A glutamate on a loop just beyond a helix stood out at this site, offering a negative charge beside a largely hydrophobic patch where the helix meets a strand. The target was a bacterial OmpA-like domain-containing protein, and the binder was a nanobody (VHH). All structures and binding effects here were computed, so however plausible, they remain predictions.

Target sequence: MGVIRQISQVLQQESGMNLKIVGHTDADGSDENNLALSQKRAEAVKNALVSVYGIDANRLRAEGKGETEPVADNTTTDGKAQNRRVEFIKI

Starting nanobody: QVQLQESGGGLVQAGGSLRLSCAASGSSFNLNYMGWYRQAPGKQRELVAVIVDQITIPADSVKGRFTISRDNAKNTVYLQMDSLRPEDTAVYYCNAQDQNGGGRSYWGQGTQVTVSS

In silico complex, binder last:
């Protein structure tokens, strides 16, 4: 909730900003399951921004990337934890 | 009153790197929201990246090449600019907004970044 509140404040202060919400996983599990999981995570963030903070849904795109865009080593515990993330991109 | 001072701009070859710094000084307010904007000649100012608390939001055009970060102890925000392209040439402006004071906005004077091909 703290992250979603912070993002809502940004979106309210920057009224022209549209935001892409991108979910990611580590490489454990199947590609298909990771894509679905990451999509659901991104959608949950979008839905909270809309329903709790009143952000216009047409300002938000939710997208899952599964494990396809790692930022760290998927063979280590710390690397996998870094890859399990949600990113926010101004579009 | 808050004052923002940018530094680190300059001339660099395409593919190179620069690190911009923005030091905030002055009032006792909370600078939770800080960011970088840029303006090329003849174009509108555009957002490059913002940081709020621990959350970063890069613009799509710089995602993967530019990284915003900050040092809260020094009230300083940084923009690490890697894989620079001629189209990144612009004046880069630091911005801070007081999230606790109704979103009051502060701007630096800007620092020039020029990327030669």
């Amino acid at each position: 909730m703290g992250v979603i509140r912070q993002i809502s404040q940004v979106l309210q202060q920057e009224s022209g900003m549209n935001l892409k919400i991108v979910g990611h996983t580590d490489a454990d599990g199947s590609d298909e399951n990771n894509l679905a999981l990451s999509q659901k995570r991104a959608e949950a963030v979008k839905n909270a921004l809309v329903s709790v903070y009143g952000i216009d849904a047409n300002r938000l795109r939710a997208e899952g990337k599964g494990e396809t865009e790692p930022v760290a080593d998927n063979t280590t515990t710390d690397g996998k934890a870094q890859n399990r993330r949600v990113e926010f991109i101004k579009i | 009153q808050v004052q923002l001072q940018e530094s680190g701009g300059g001339l660099v070859q395409a593919g190179g790197s620069l690190r911009l710094s923005c030091a905030a000084s002055g009032s006792s307010f909370n600078l939770n929201y800080m960011g970088w904007y840029r303006q090329a000649p003849g174009k509108q100012r555009e957002l490059v990246a913002v940081i709020v608390d621990q959350i970063t939001i890069p613009a799509d055009s710089v995602k993967g090449r530019f990284t915003i970060s900050r040092d809260n102890a020094k009230n300083t925000v940084y923009l690490q600019m890697d894989s620079l392209r001629p189209e990144d040439t612009a004046v880069y402006y630091c911005n801070a907004q007081d999230q606790n004071g109704g979103g009051r906005s502060y701007w630096g004077q800007g620092t020039q970044v020029t990327v030669s091909s």

Numbering runs sequentially along each chain, without an antibody scheme. That glutamate, the target's Glu14, hydrogen-bonded to the binder's Tyr33 and Tyr37. The binder's CDR2 covered Val3, Gln6, Ile7 and Val10 on the helix and Phe88 to Lys90 on the strand, while framework Lys63 formed a salt bridge with the target's Glu87. Every change below was made in the binder, on the best design so far, which I call the template.

The first variant, p.Pro58Leu, replaced a CDR2 proline whose backbone hydrogen-bonded to that of the target's Lys90. It was predicted to be strongly deleterious. No reliable pose emerged. Proline restricts its own backbone, and it may have held this segment in the right shape to meet the strand.

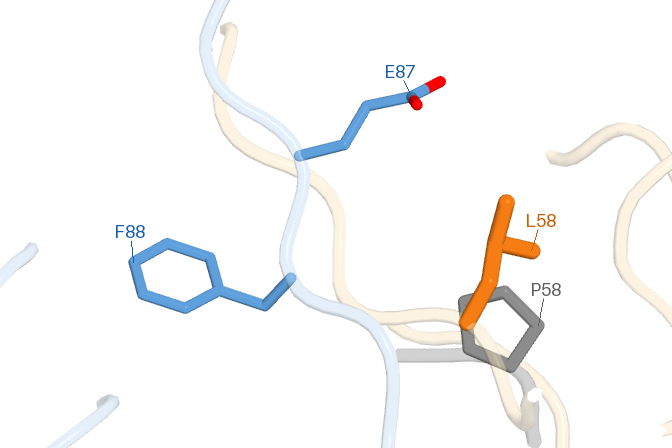
The p.Pro58Leu change near the target's Glu87 and Phe88; close-ups show the old side chain in gray, the new one in orange and target residues in blue. Dashes in these pictures mark polar contacts in a single prediction; some don't hold up in repeat predictions, and the text doesn't count them.

Next, p.Val52Leu altered a CDR2 residue resting against the target's Gln6 and Val10. The predicted effect was sharply negative, and the binder could not be placed with confidence. Leucine is longer and branches farther from the backbone, so it may have fitted poorly against the helix despite being hydrophobic too.

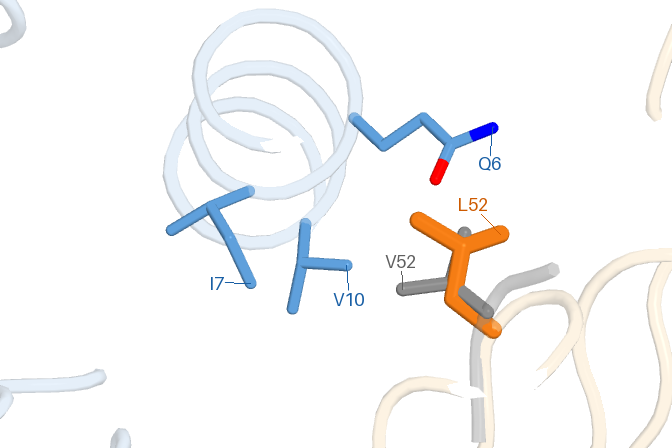
The p.Val52Leu change with the target's Gln6, Ile7 and Val10.

With p.Asp53Asn, a CDR2 aspartate that only grazed the target's Gln6 lost its charge. This variant was predicted to bind much worse and had no dependable pose. So faint an original contact did not explain the result.

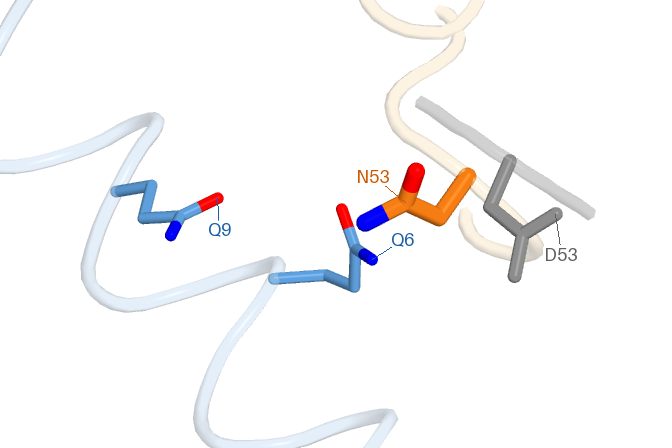
The p.Asp53Asn change with the target's Gln6 and Gln9.

The change p.Thr56Arg put a long, positive side chain at a CDR2 position that just brushed the target's Phe88. The modelled interface improved greatly, and this variant became the template. Arginine made hardly any contact with Phe88 either, leaving the gain unexplained by direct interactions. An effect on loop shape or overall charge was possible.

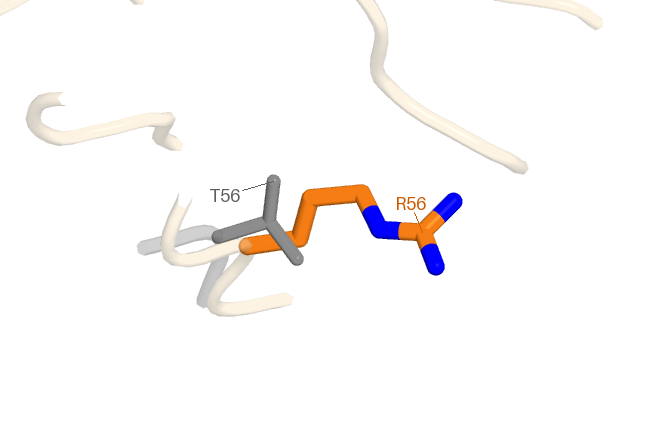
The p.Thr56Arg change, with no target residue near enough to draw.

Two CDR2 positions received aromatic rings in p.Ile55Trp and p.Ala59Tyr. Ile55 had nestled against the target's Val3, Gln6 and Phe88, while Ala59 had lightly touched Ile89 and Lys90. The pair was predicted to be very harmful, with no trustworthy pose. Either ring could have crowded the junction of helix and strand.

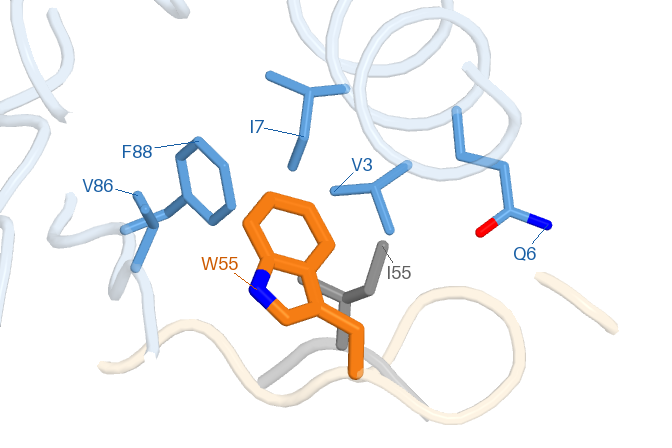
The p.Ile55Trp change with the target's Val3, Gln6, Ile7, Val86 and Phe88.

Another variant combined p.Tyr33Leu with p.Ile55Leu. Tyr33, in CDR1, had lain against the target's Val10 and hydrogen-bonded to Glu14, and Ile55 had the same neighbours as before. The modelled interface deteriorated severely, and the binder's placement became uncertain. Leucine could not supply tyrosine's hydrogen bond or copy isoleucine's branching, and either loss might have mattered.

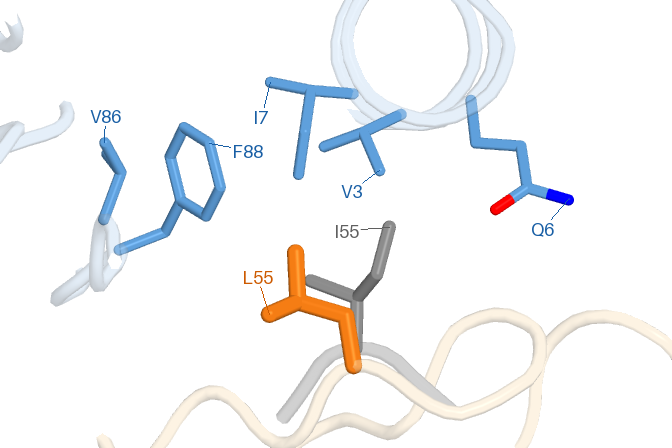
The p.Ile55Leu change with the target's Val3, Gln6, Ile7, Val86 and Phe88.

The changes p.Val52Gln and p.Arg56Tyr replaced the valine on the target's Gln6 and Val10 and the arginine skimming Phe88. Together they were predicted to be highly deleterious, and no convincing complex formed. A polar amide was probably a poor partner for Val10, although giving up Arg56 could also have been responsible.

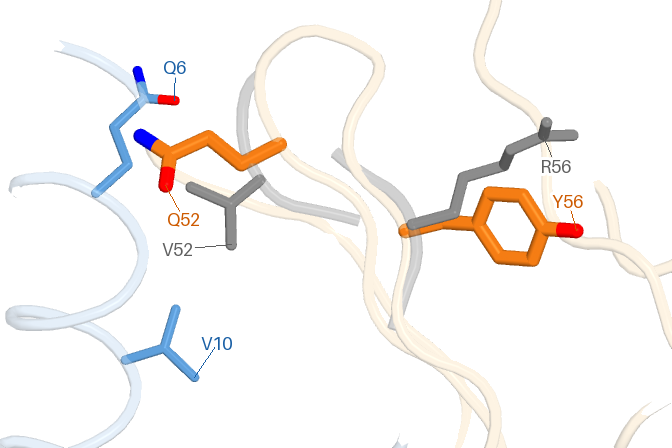
The p.Val52Gln and p.Arg56Tyr changes with the target's Gln6 and Val10.

In CDR3, p.Gln99Ile replaced a glutamine that had no consistent contact with the target. The predicted effect was negative. Isoleucine did settle against the target's Gln9 and Gln13, and the binder's Asp53 gained a hydrogen bond to Gln6. Those additions did not account for the decline, a reminder that more contacts need not mean a better design.

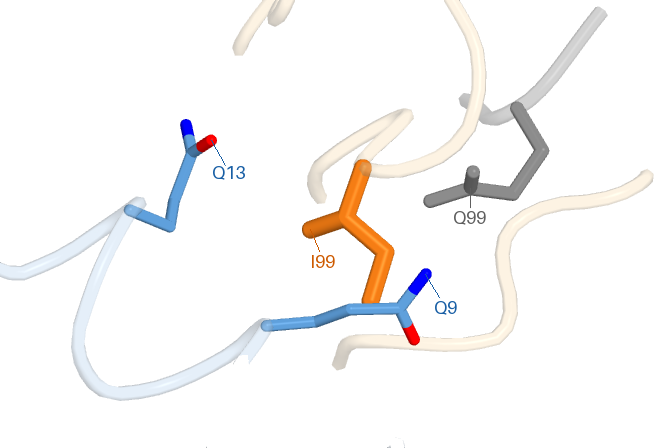
The p.Gln99Ile change with the target's Gln9 and Gln13.

The proline bonded to the target's Lys90 backbone was changed again in p.Pro58Val. Much worse binding was predicted. Valine, which has the backbone NH that proline lacks, hydrogen-bonded to the main chain of both Phe88 and Lys90. However, the binder's Tyr33 lost its bond to Glu14, Val52 left Val10, and Ile55 left Gln6. Closer pairing with the strand seemed to draw the binder off the helix.

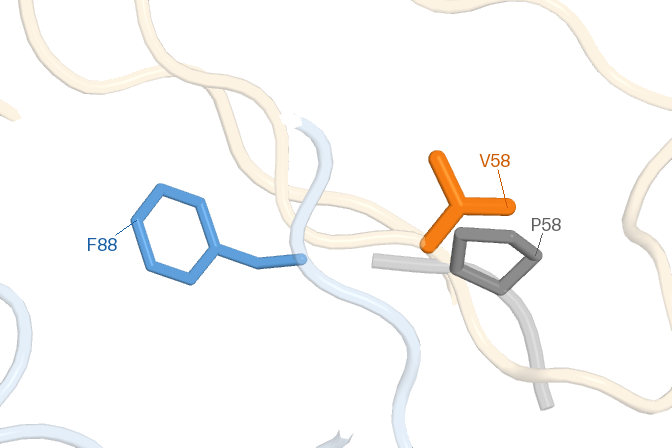
The p.Pro58Val change with the target's Phe88.

The pair p.Val52Ile and p.Asp53Glu lengthened two neighbours by a carbon each. The valine had contacted the target's Gln6 and Val10, and the aspartate had scarcely reached Gln6. The predicted effect was strongly negative. Ile52 kept its partners and added Gln9, while Glu53 leaned on Gln6 and hydrogen-bonded to it. These contacts offered no explanation, though every larger residue tried at position 52 had appeared in a poorer variant, suggesting limited room.

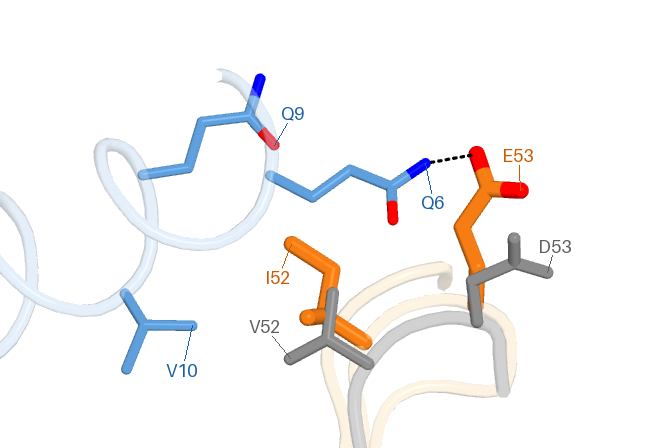
The p.Val52Ile and p.Asp53Glu changes with the target's Gln6, Gln9 and Val10.

CDR1 received p.Asn32Glu and p.Tyr33Phe together. Asn32, hydrogen-bonded to the target's Gln6 at the start, only brushed it in this template, while Tyr33 still engaged Val10 and Glu14. The combination was predicted to be very harmful and yielded no reliable pose. Phenylalanine lacked the hydroxyl for Glu14, but the added negative charge was an equally possible cause.

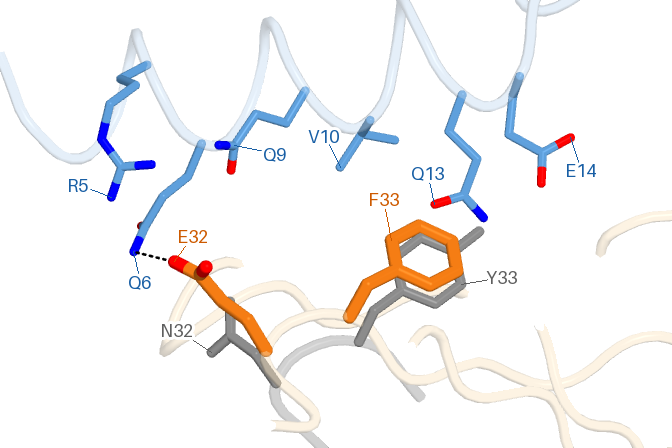
The p.Asn32Glu and p.Tyr33Phe changes with the target's Arg5, Gln6, Gln9, Val10, Gln13 and Glu14.

Then p.Arg56Thr restored the original residue beside the target's Phe88, alongside p.Gln97Leu in CDR3. Arg56 had made only glancing contact, whereas Gln97 had pressed against the target's Gln13 and hydrogen-bonded to it. The modelled interface deteriorated markedly. Thr56 remained peripheral, and Leu97 stayed on Gln13 without the hydrogen bond. Undoing the earlier gain at position 56 might have been enough, so leucine's share was unclear.

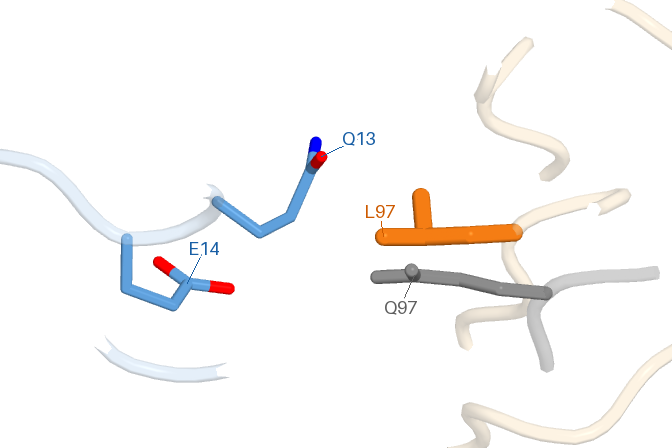
The p.Gln97Leu change with the target's Gln13 and Glu14.

A further variant paired p.Tyr33Leu with p.Arg56Ile, removing the tyrosine on the target's Val10 and Glu14 and the arginine at the fringe of Phe88. It was predicted to bind far worse, without a settled pose. Both positions had featured in poor variants before, but Tyr33 was never changed alone, so its importance remained an inference.

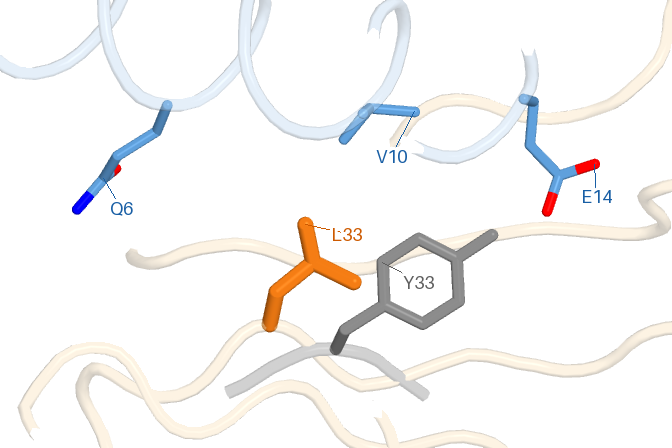
The p.Tyr33Leu change with the target's Gln6, Val10 and Glu14.

Next came p.Asp53Asn with p.Gln97Arg. Asp53 had been at the edge of the target's Gln6, and Gln97 had been hydrogen-bonded to Gln13. The pair was predicted to be beneficial and joined Arg56 in the template. Arg97 formed a salt bridge with Glu14, and Asn53 packed against and hydrogen-bonded to Gln6, which the binder's Val52 released. The charge pairing was an appealing explanation, but was not isolated. Asn53 had fared badly alone on the starting design, so its effect may have depended on its surroundings.

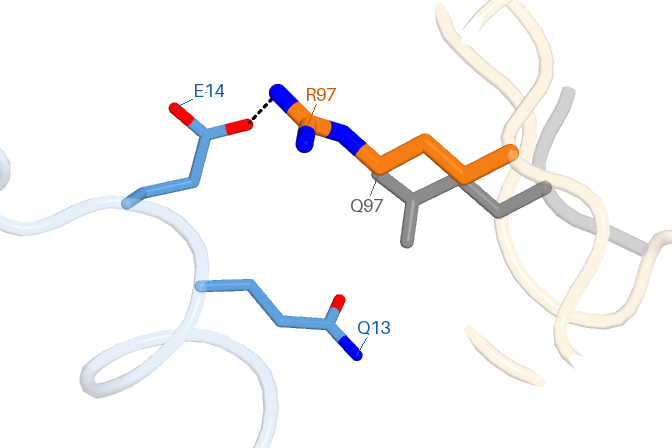
The p.Gln97Arg change with the target's Gln13 and Glu14.

On this template, p.Pro58Ile replaced the proline that still met the target's Lys90 backbone. The change was predicted to be harmful. Like valine, isoleucine bonded to the main chain of Phe88 and Lys90, and the binder's Arg97 gained a hydrogen bond to Gln13. But Tyr33 lost its bond to Glu14, and Ile57 came away from Ile89 and Lys90. Again, proline appeared to position the surrounding residues better.

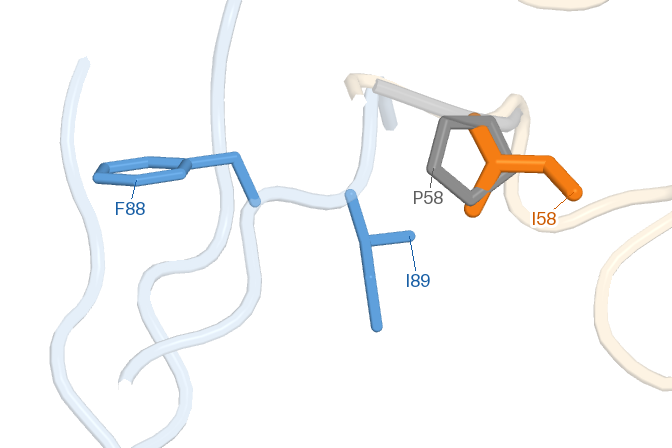
The p.Pro58Ile change with the target's Phe88 and Ile89.

The changes p.Pro58Glu and p.Arg97Tyr replaced both the proline at the target's Lys90 and the arginine paired with Glu14. The predicted effect was heavily negative, and no credible pose was found. Losing the backbone restraint, losing the salt bridge or adding an acid near the target's Glu87 could each have contributed.

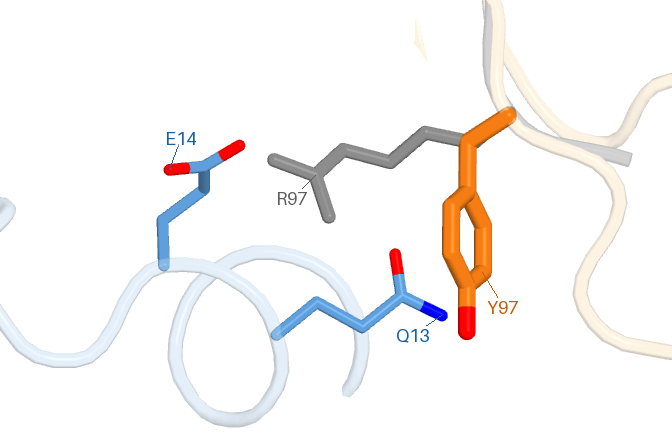
The p.Arg97Tyr change with the target's Gln13 and Glu14.

The pair p.Val50Ile and p.Gln99Ile altered a CDR2 valine with no lasting target contact and a glutamine that now hydrogen-bonded to the target's Gln13. The modelled interface improved, and both changes were kept. Ile50 reached Val10 and Glu14, and Ile99 rested on Gln9. The binder's Tyr33 added packing with Gln13 but lost its bond to Glu14, Leu47 reached Met17, Val52 regained Gln6, and Ile57 left Lys90. Ile50 plausibly filled a gap, especially as Ile99 alone had been unfavorable, but that earlier test used a different template.

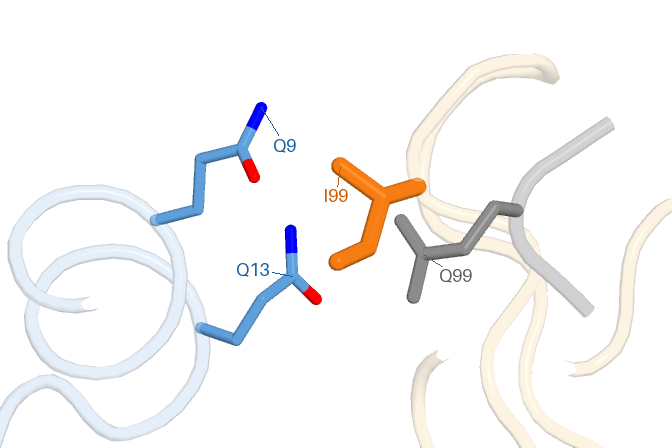
The p.Gln99Ile change with the target's Gln9 and Gln13.

That variant was the best overall, carrying p.Val50Ile, p.Asp53Asn, p.Thr56Arg, p.Gln97Arg and p.Gln99Ile. It had a confidently modelled interface and was predicted to bind far better than the starting nanobody.

Final nanobody: QVQLQESGGGLVQAGGSLRLSCAASGSSFNLNYMGWYRQAPGKQRELVAIIVNQIRIPADSVKGRFTISRDNAKNTVYLQMDSLRPEDTAVYYCNARDINGGGRSYWGQGTQVTVSS

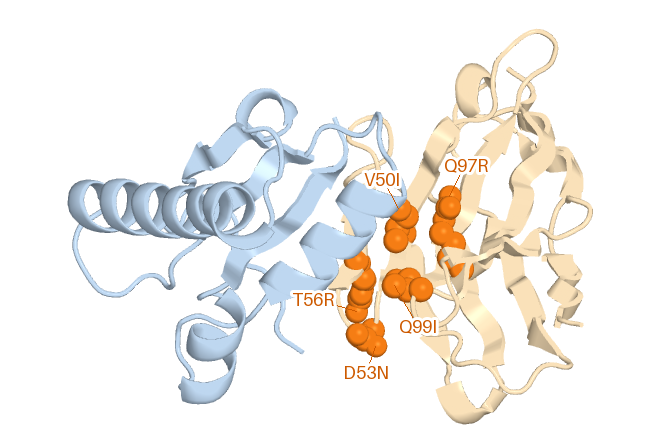
The final complex, with the target in pale blue, the binder in pale orange and side chains that differ from the start as orange spheres.

For this target, the predictions favored a compact aliphatic core in CDR2. The binder's Ile50, Val52, Ile55 and Ile57 together covered the target's Val3, Ile7, Val10, Phe88 and Ile89. Along the strand, the preferred arrangement had Pro58 and Asp60 making backbone hydrogen bonds to the target's Lys90, with Lys63 pairing with Glu87.

Around that core, the predictions favored hydrogen-bond donors and positive charge for the target's Glu14, supplied by Tyr37 and Arg97. The best design also placed an amide, Asn53, at the target's Gln6, an aromatic ring, Tyr33, over Val10 and Gln13, and a hydrophobic Ile99 at Gln9, though Asn53 and Ile99 appeared in improved variants only alongside other changes. Arg56 gave the clearest single gain despite almost no contact.

The predictions argued against replacing Pro58 or enlarging Val52 and, less directly, against changing Tyr33 or Ile55 or giving up Arg56. Extra backbone bonds to the strand were not worth having when they cost the binder its contacts elsewhere.